# Binding a DUF3090 family protein with a minibinder

The target is a DUF3090 family protein from a Chloroflexota bacterium.

Target sequence: MPDDRAYARHDLGVCAFVEPESVGPPGRRFFRLRASGEHGSALLWLEKEELHELATTIKRLLRTAVRVTGEPVAAASADTRADHDQKVFALSLGHDRSTGRYMLLAQCSDEEDDAIALWIEHDTLDWLADRAFEVCDAGRPRCAFCGAAAPADETHSCPRAN

Starting binder sequence: NEDEPVSEEERKKLREEFRDSVPPELGEKLYKQLIELDEKDKKLSDREFRALIRQLKIMAKMAQEKGFDQIQIINGLGKGKTFEFKLN

This is the structural model for those sequences.
């Protein structure tokens, strides 16, 4: 008997971006993936260690893959709000050789269908890994305007934030 | 206590149920890799093992539909572990 329930409650389709972010003040940071795809958007909260392991796994996966050039994908919407805002219970990656796309599956609980699927092109996934390493390694406070971690440029006017 | 070790009988049952829930060729490939993983790392808790089987079941169904050549299971309970499964 085939499973007549969706393997994922939500499938965002091909994502225009999947961006790792750290949120909060130094020493109290939370980590998430912000994704926007053909069918919706999501914020997926995870631990630093999970984000780092994702990045490591992506690099390992891409090292052995033959790059397949994918079609550019226009975002399904310019929606700045997230349709889904979930804590990640588990992550899985699959590689679809026929299209060259990867599926990132974010399971949000112990419930079988409580999951969000993201389809990601090779270069987007590679960028995601690079950004995840940067985000995981960023332990110093940074000015949101200039990104500076040191007081090397005090004339930068960081408080002006523009 | 949900973190008690999984009995060998229960682990065998879960692996066999997984194998039987997917197409035979794919099921056999993944079942063999599950056995090898289980022998290599017997420290998975009951919850970790159940999560792994559940993740693998979902991904195996997608692999059937989409022709995946690899499956990676990441961070099955926030421990930063990755389990790699090859389909080719």

All structures and binding changes here are computed rather than measured, reflecting how a structure prediction model judges each variant's interface.

## Helix 3 and the binder's strands

The first trial changes Lys57 to Arg in the binder's helix 3, and the predicted effect is neutral. Either side chain forms a salt bridge with Glu112 in a target loop, so the two positive groups appear interchangeable. The starting design remains the parent sequence, the best so far, on which the next trial is built.

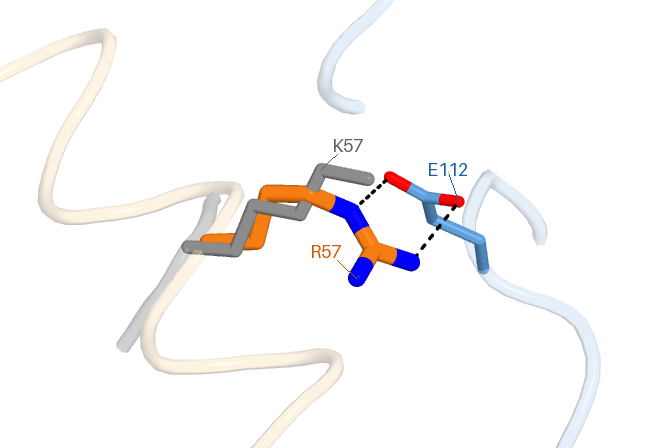
Lys57 to Arg beside target Glu112, with the old side chain in gray, the new one in orange and the target residue in blue. Each close-up shows one of several predicted models, with close polar atoms joined by dashes; only those that persist from model to model count as bonds in the text.

Combining Arg54 to Lys in helix 3 with Gln72 to Glu and Ile74 to Val in strand 1 leaves predicted binding about the same. Lys54 keeps a hydrogen bond to the backbone of target Asp110 but loses arginine's packing. Both strand residues retain their backbone hydrogen bonds, and Val74 reaches the same target residues as isoleucine. New salt bridges from binder Glu72 and Glu84 to target Arg60 come with no net gain, and the mutations are dropped.

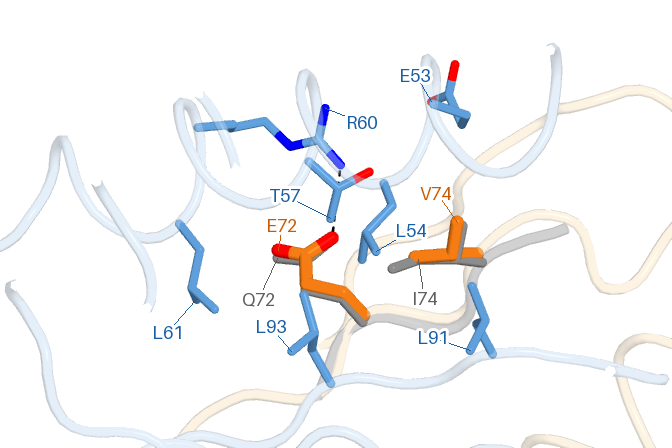
Ile74 to Val and Gln72 to Glu, with target Glu53, Leu54, Thr57, Arg60, Leu91 and Leu93.

For Phe68 to Trp, Gln70 to Leu and Thr82 to Ile together, the predicted effect is negative. In the loop after helix 3, Trp68 still lies against target Gly94, His95, Asp96 and Met103 but loses target Trp119. Leu70 gives up the contact with target Leu61. In strand 2, Ile82 lacks threonine's hydroxyl, and the hydrogen bonds to target Glu53 and Thr57 disappear. Any of these losses could contribute.

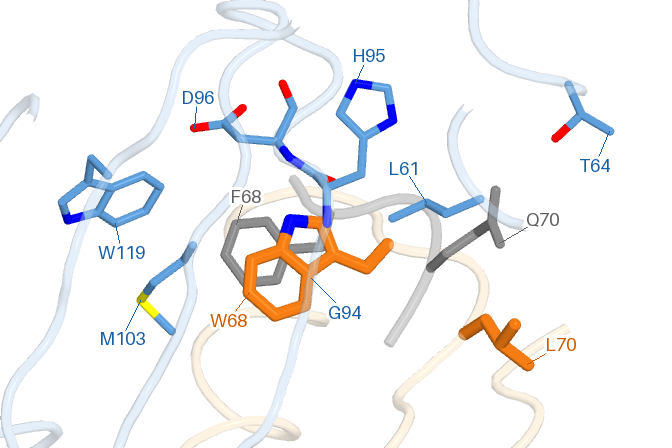
Phe68 to Trp and Gln70 to Leu, with target Leu61, Gly94, His95, Asp96, Met103 and Trp119.

The next trial makes Arg54 to His, Met59 to Asn and Asp69 to Gln, also with a negative predicted effect. From helix 3, Met59 covers Ser92, Leu93, Met103 and Leu105 on the target's strands, whereas the shorter, polar Asn59 only hydrogen bonds to Ser92. Gln69 loses the hydrogen bonds to target His95 and the salt bridge to target Arg97, while His54 still engages the target's acidic loop. Uncovering the hydrophobic patch is a plausible cause, although the trial cannot separate the mutations.

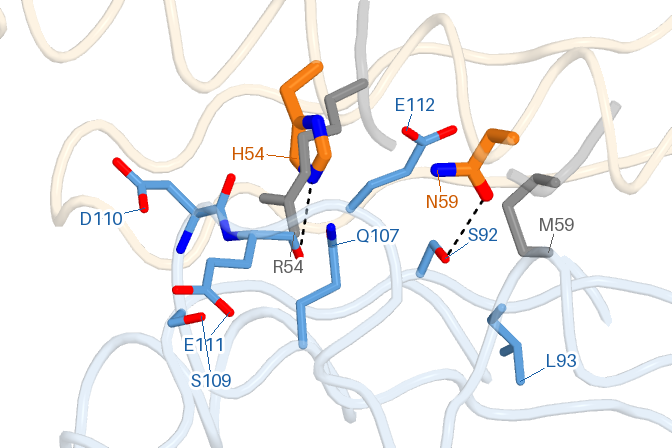
Arg54 to His and Met59 to Asn, with target Ser92, Leu93, Asp110, Glu111 and Glu112.

## From the end of helix 3 along strand 1

Changing the binder's loop residue Asp69 to Glu has essentially no predicted effect. The longer side chain preserves the packing and salt bridge with target Arg97, though the hydrogen bonds to target His95 are lost. Those bonds seem dispensable here, at least while the charge pair survives. The parent sequence keeps aspartate.

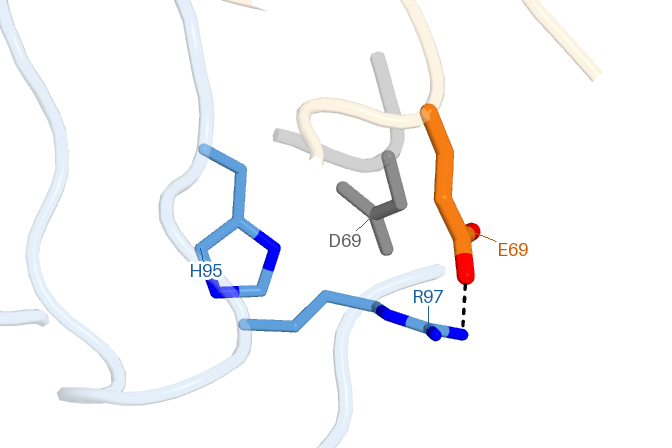
Asp69 to Glu beside target His95 and Arg97.

With Met62 to Leu, late in helix 3, the predicted effect is again neutral. Methionine touches target Tyr7, Met103 and Trp119, and leucine keeps all but Trp119. Binder Ile58 also parts from target Tyr7. A shorter aliphatic side chain at position 62 appears sufficient, but it offers no advantage and is not adopted.

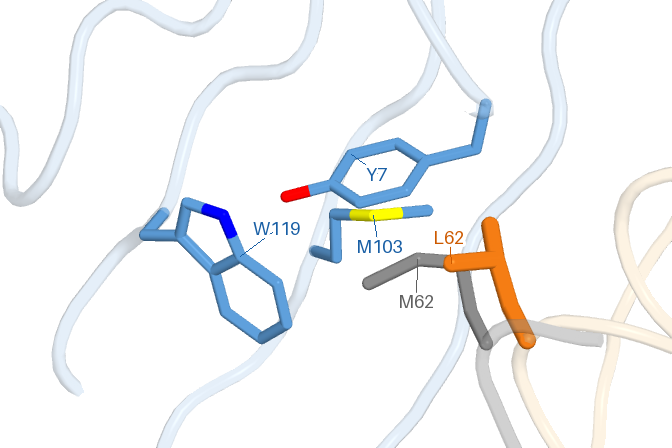
Met62 to Leu among target Tyr7, Met103 and Trp119.

Ile74 to Asn, in strand 1, has a negative predicted effect. Isoleucine spans the target's helix, at Glu53, Leu54 and Thr57, and its strand, at Leu91. Asparagine retains the backbone hydrogen bond and packing with Leu91 but loses the helix. Since valine keeps all these contacts in an earlier, neutral trial, the position probably needs a nonpolar side chain as well as strand pairing.

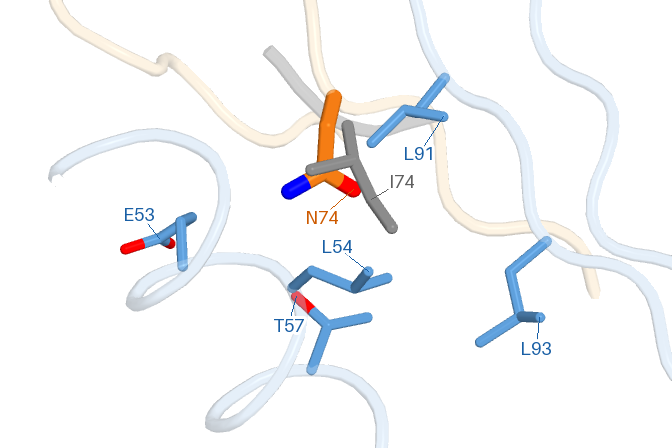
Ile74 to Asn, with target Glu53, Leu54, Thr57, Leu91 and Leu93.

When Arg54 to Glu is combined with Leu77 to Phe and Glu84 to Val, the predicted effect is negative. Arg54 lies against target Asp110 and Glu112 and bonds to the Asp110 backbone, but Glu54 only grazes the target. Phe77, in the loop after strand 1, keeps target Phe89 and adds a hydrogen bond from its backbone to target Glu50. Val84 loses only a faint contact with target Arg60. Repulsion between Glu54 and the acidic loop is a likely contributor, though it is not tested alone.

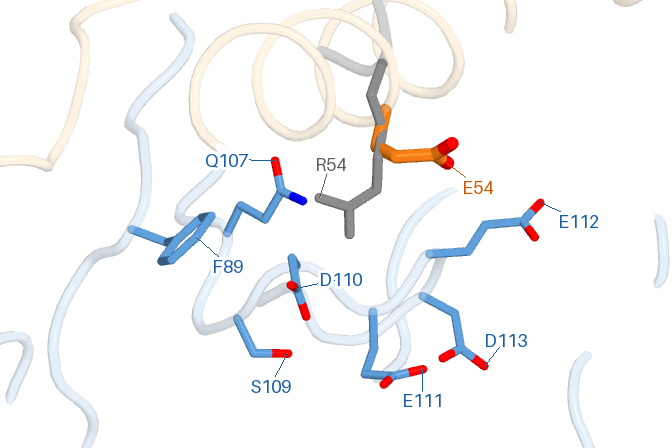
Arg54 to Glu, with target Gln107, Asp110, Glu111, Glu112 and Asp113.

Gln70 to Leu now appears by itself, and its predicted effect is neutral. This time the strand 1 leucine maintains the contact with target Leu61 and gains a backbone hydrogen bond with target His95. The earlier loss involving this mutation therefore probably comes from binder Trp68, Ile82 or the combination. The parent sequence is still the starting design.

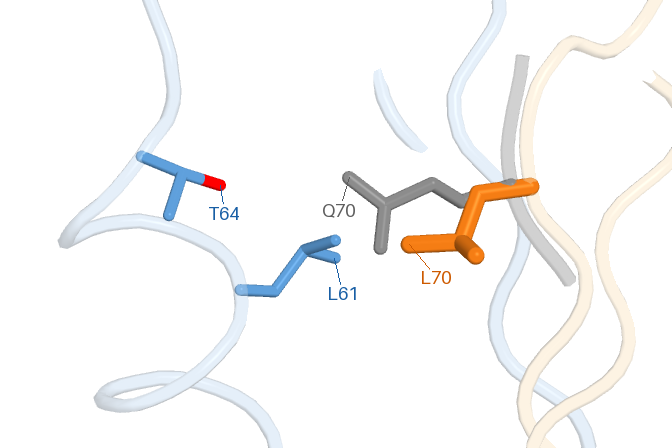
Gln70 to Leu beside target Leu61 and Thr64.

## The target's strands and neighboring loops

For Gln55 to His, in helix 3, the predicted effect is negative. Glutamine rests against target Ala90 and Gln107 and hydrogen bonds to target Ser92 and the Leu91 backbone. Histidine keeps the Ser92 bond but loses the backbone bond and Gln107, while binder Met59 separates from target Leu93. The Leu91 bond also vanishes in the neutral Asp69 to Glu trial, so a poorer fit of the rigid ring may matter more than that bond.

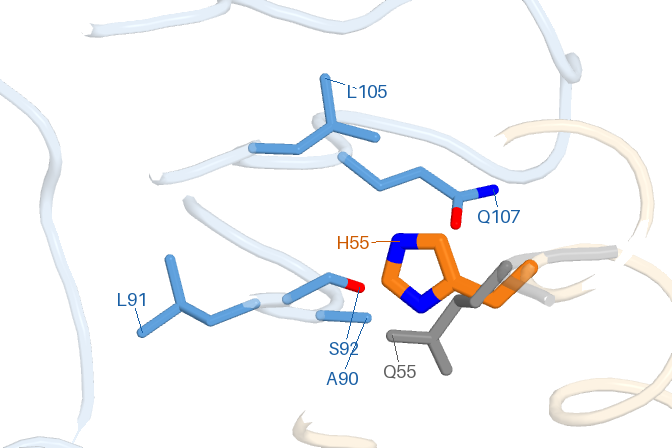
Gln55 to His, with target Ala90, Leu91, Ser92, Leu105 and Gln107.

Gly67 to Asp, in the loop after helix 3, has a positive predicted effect. Glycine only brushes target His95 and Arg97. Aspartate lies against Arg97 and forms a salt bridge with it, while its backbone hydrogen bonds to target Asp96 and the Arg97 backbone. Complementary charges and backbone bonding probably work together to fasten the two loops. Asp67 enters the parent sequence.

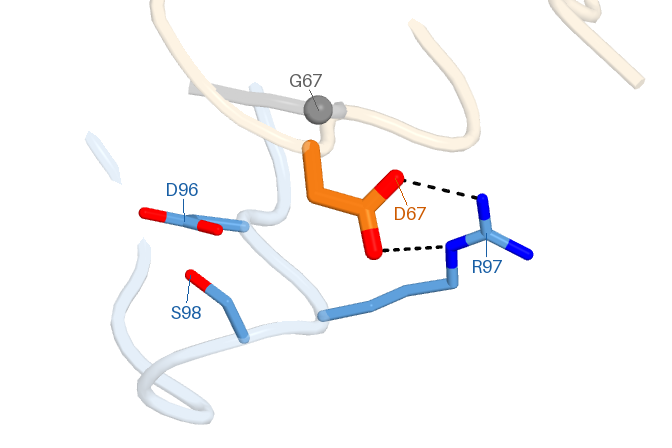
Gly67 to Asp beside target Asp96, Arg97 and Ser98.

Three helix 3 mutations follow, Gln55 to Val, Met62 to Phe and Glu65 to Met, and their joint predicted effect is negative. Val55 hardly reaches the target and cannot reproduce glutamine's bonds to target Leu91 and Ser92. Phe62 exchanges target Trp119 for Ala8, and Met65 replaces a hydrogen bond to target Tyr7 with packing against Asp4 and Tyr7. The new packing apparently fails to offset what is lost, but no single mutation can be blamed.

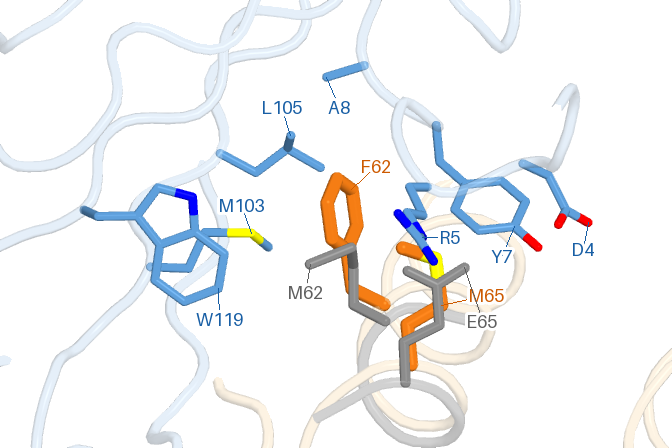
Met62 to Phe and Glu65 to Met, with target Asp4, Tyr7, Ala8, Met103 and Trp119.

In strand 1, the mutation Ile71 to Tyr gives a negative predicted effect. Isoleucine makes only marginal contact with target Leu93, whereas tyrosine lies along target Ser92, Leu93 and Gly94 and hydrogen bonds to Ser92. However, binder Met59 loses target Ser92 and Leu93, and binder Gln55 loses its bond to target Leu91. The ring seems to gain its contacts by crowding residues that already serve this surface.

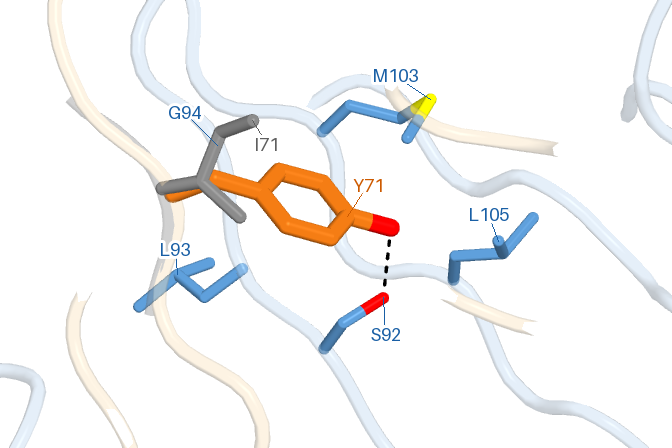
Ile71 to Tyr, with target Ser92, Leu93, Gly94, Met103 and Leu105.

## Across the target's helix and sheet

The predicted effect of Gly80 to Ile, in the binder's strand 2, is positive. Glycine scarcely meets target Glu53, while isoleucine rests against Glu49, Glu50 and Glu53 on the target's helix. Glutamates carry nonpolar methylene groups beneath their charged tips, which may explain why a hydrophobic residue suits this acidic surface. Ile80 joins Asp67 in the parent sequence.

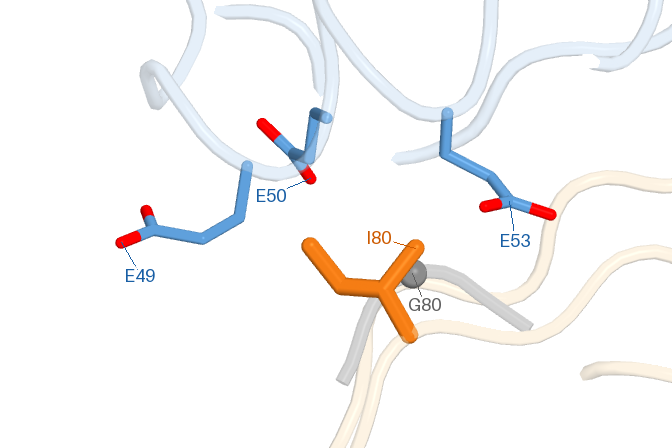
Gly80 to Ile beside target Glu49, Glu50 and Glu53.

Asp69 to Leu, in the loop before strand 1, has a negative predicted effect. In this parent sequence, aspartate hydrogen bonds to target His95 and touches target Arg97; leucine holds no consistent contact. Because glutamate is tolerated and glutamine appears only in an unfavorable combination, the position seems to prefer a polar, perhaps specifically acidic, residue.

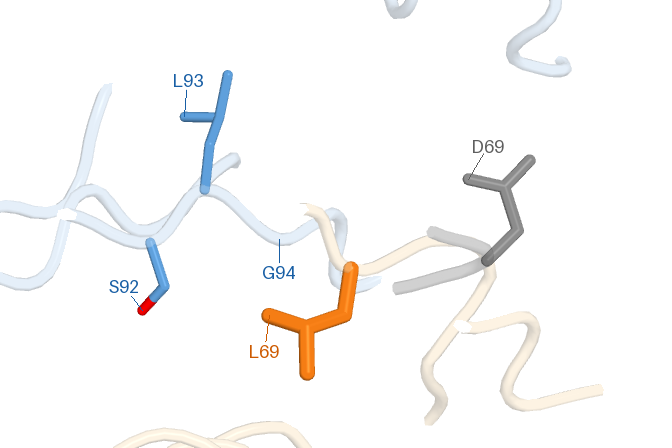
Asp69 to Leu, with the old binder superimposed on the new pose and target Ser92, Leu93 and Gly94 drawn.

Met59 to Tyr, Gln72 to Thr and Leu77 to Gly are made together, with a positive predicted effect. Tyr59 loses target Leu93 but still covers target Ser92, Met103 and Leu105, and adds hydrogen bonds to the side chain and backbone of Ser92. Thr72 preserves strand pairing with target Leu93, and Gly77 replaces a leucine that no longer has a stable contact. Elsewhere, binder Arg47 engages target Phe89 and Asp110, and binder Gln55 moves its hydrogen bond from the backbone of target Leu91 to that of Leu105. Tyrosine's ring and hydroxyl plausibly suit this mixed surface, but the gain belongs to the set, and all three mutations are carried forward.

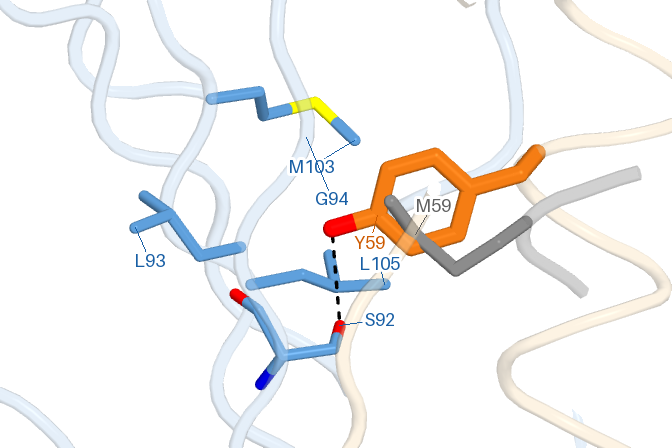
Met59 to Tyr, with target Ser92, Leu93, Gly94, Met103 and Leu105.

Changing Ile58 to Asn in helix 3 produces a negative predicted effect. Isoleucine touches target Tyr7 and Leu105, while asparagine keeps only Tyr7. The salt bridge between binder Lys57 and target Glu112 also breaks. A polar amide is probably a poor partner for Leu105, and the lost packing may loosen this turn of the helix.

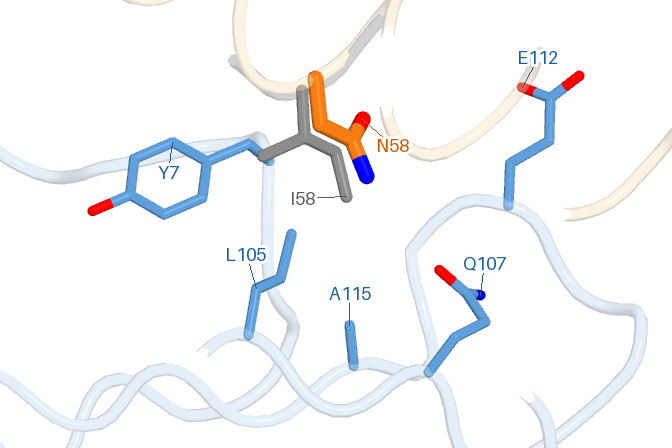
Ile58 to Asn, with target Tyr7, Leu105, Gln107, Glu112 and Ala115.

## The whole interface

The best design carries Met59 to Tyr, Gly67 to Asp, Gln72 to Thr, Leu77 to Gly and Gly80 to Ile. Relative to the start, the predicted effect is strongly positive, and the interface is modelled with confidence.

Final binder sequence: NEDEPVSEEERKKLREEFRDSVPPELGEKLYKQLIELDEKDKKLSDREFRALIRQLKIYAKMAQEKDFDQITIINGGGKIKTFEFKLN

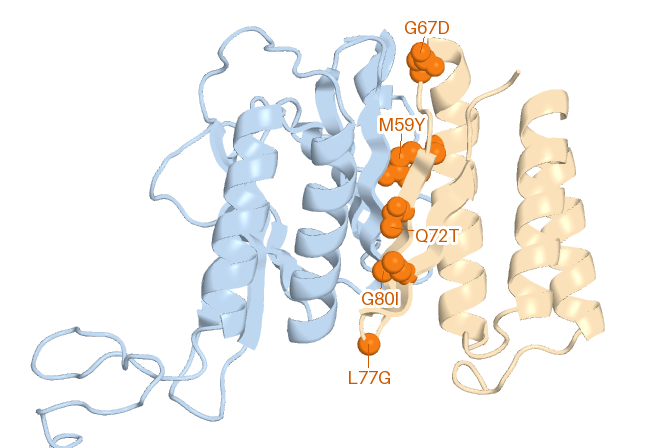
The final complex, with the target in pale blue, the binder in pale orange and side chains that differ from the start as orange spheres.

The predictions favor a binder helix that covers target Tyr7, Met103 and Leu105 with largely hydrophobic side chains: isoleucine at 58, methionine or leucine at 62, and, in the best combination, tyrosine at 59. Glutamine at binder position 55 supplies hydrogen bonds beside this patch. Binder positions 72 and 74 pair with the backbone of target Leu93 and Leu91, while nonpolar side chains at binder positions 74 and 80 meet the target's helix.

Around this core, the predictions favor complementary charge. Binder Arg47, Arg54 and Lys57 face target Asp110 and Glu112, and acidic residues at binder positions 67 and 69, flanking the well-packed Phe68, face target Arg97. The predictions disfavor small polar residues at binder positions 58 and 74, histidine at 55, leucine at 69 and a bulky ring at 71. On the weaker evidence of combined mutations, asparagine at 59 and a negative charge at 54 are also best avoided.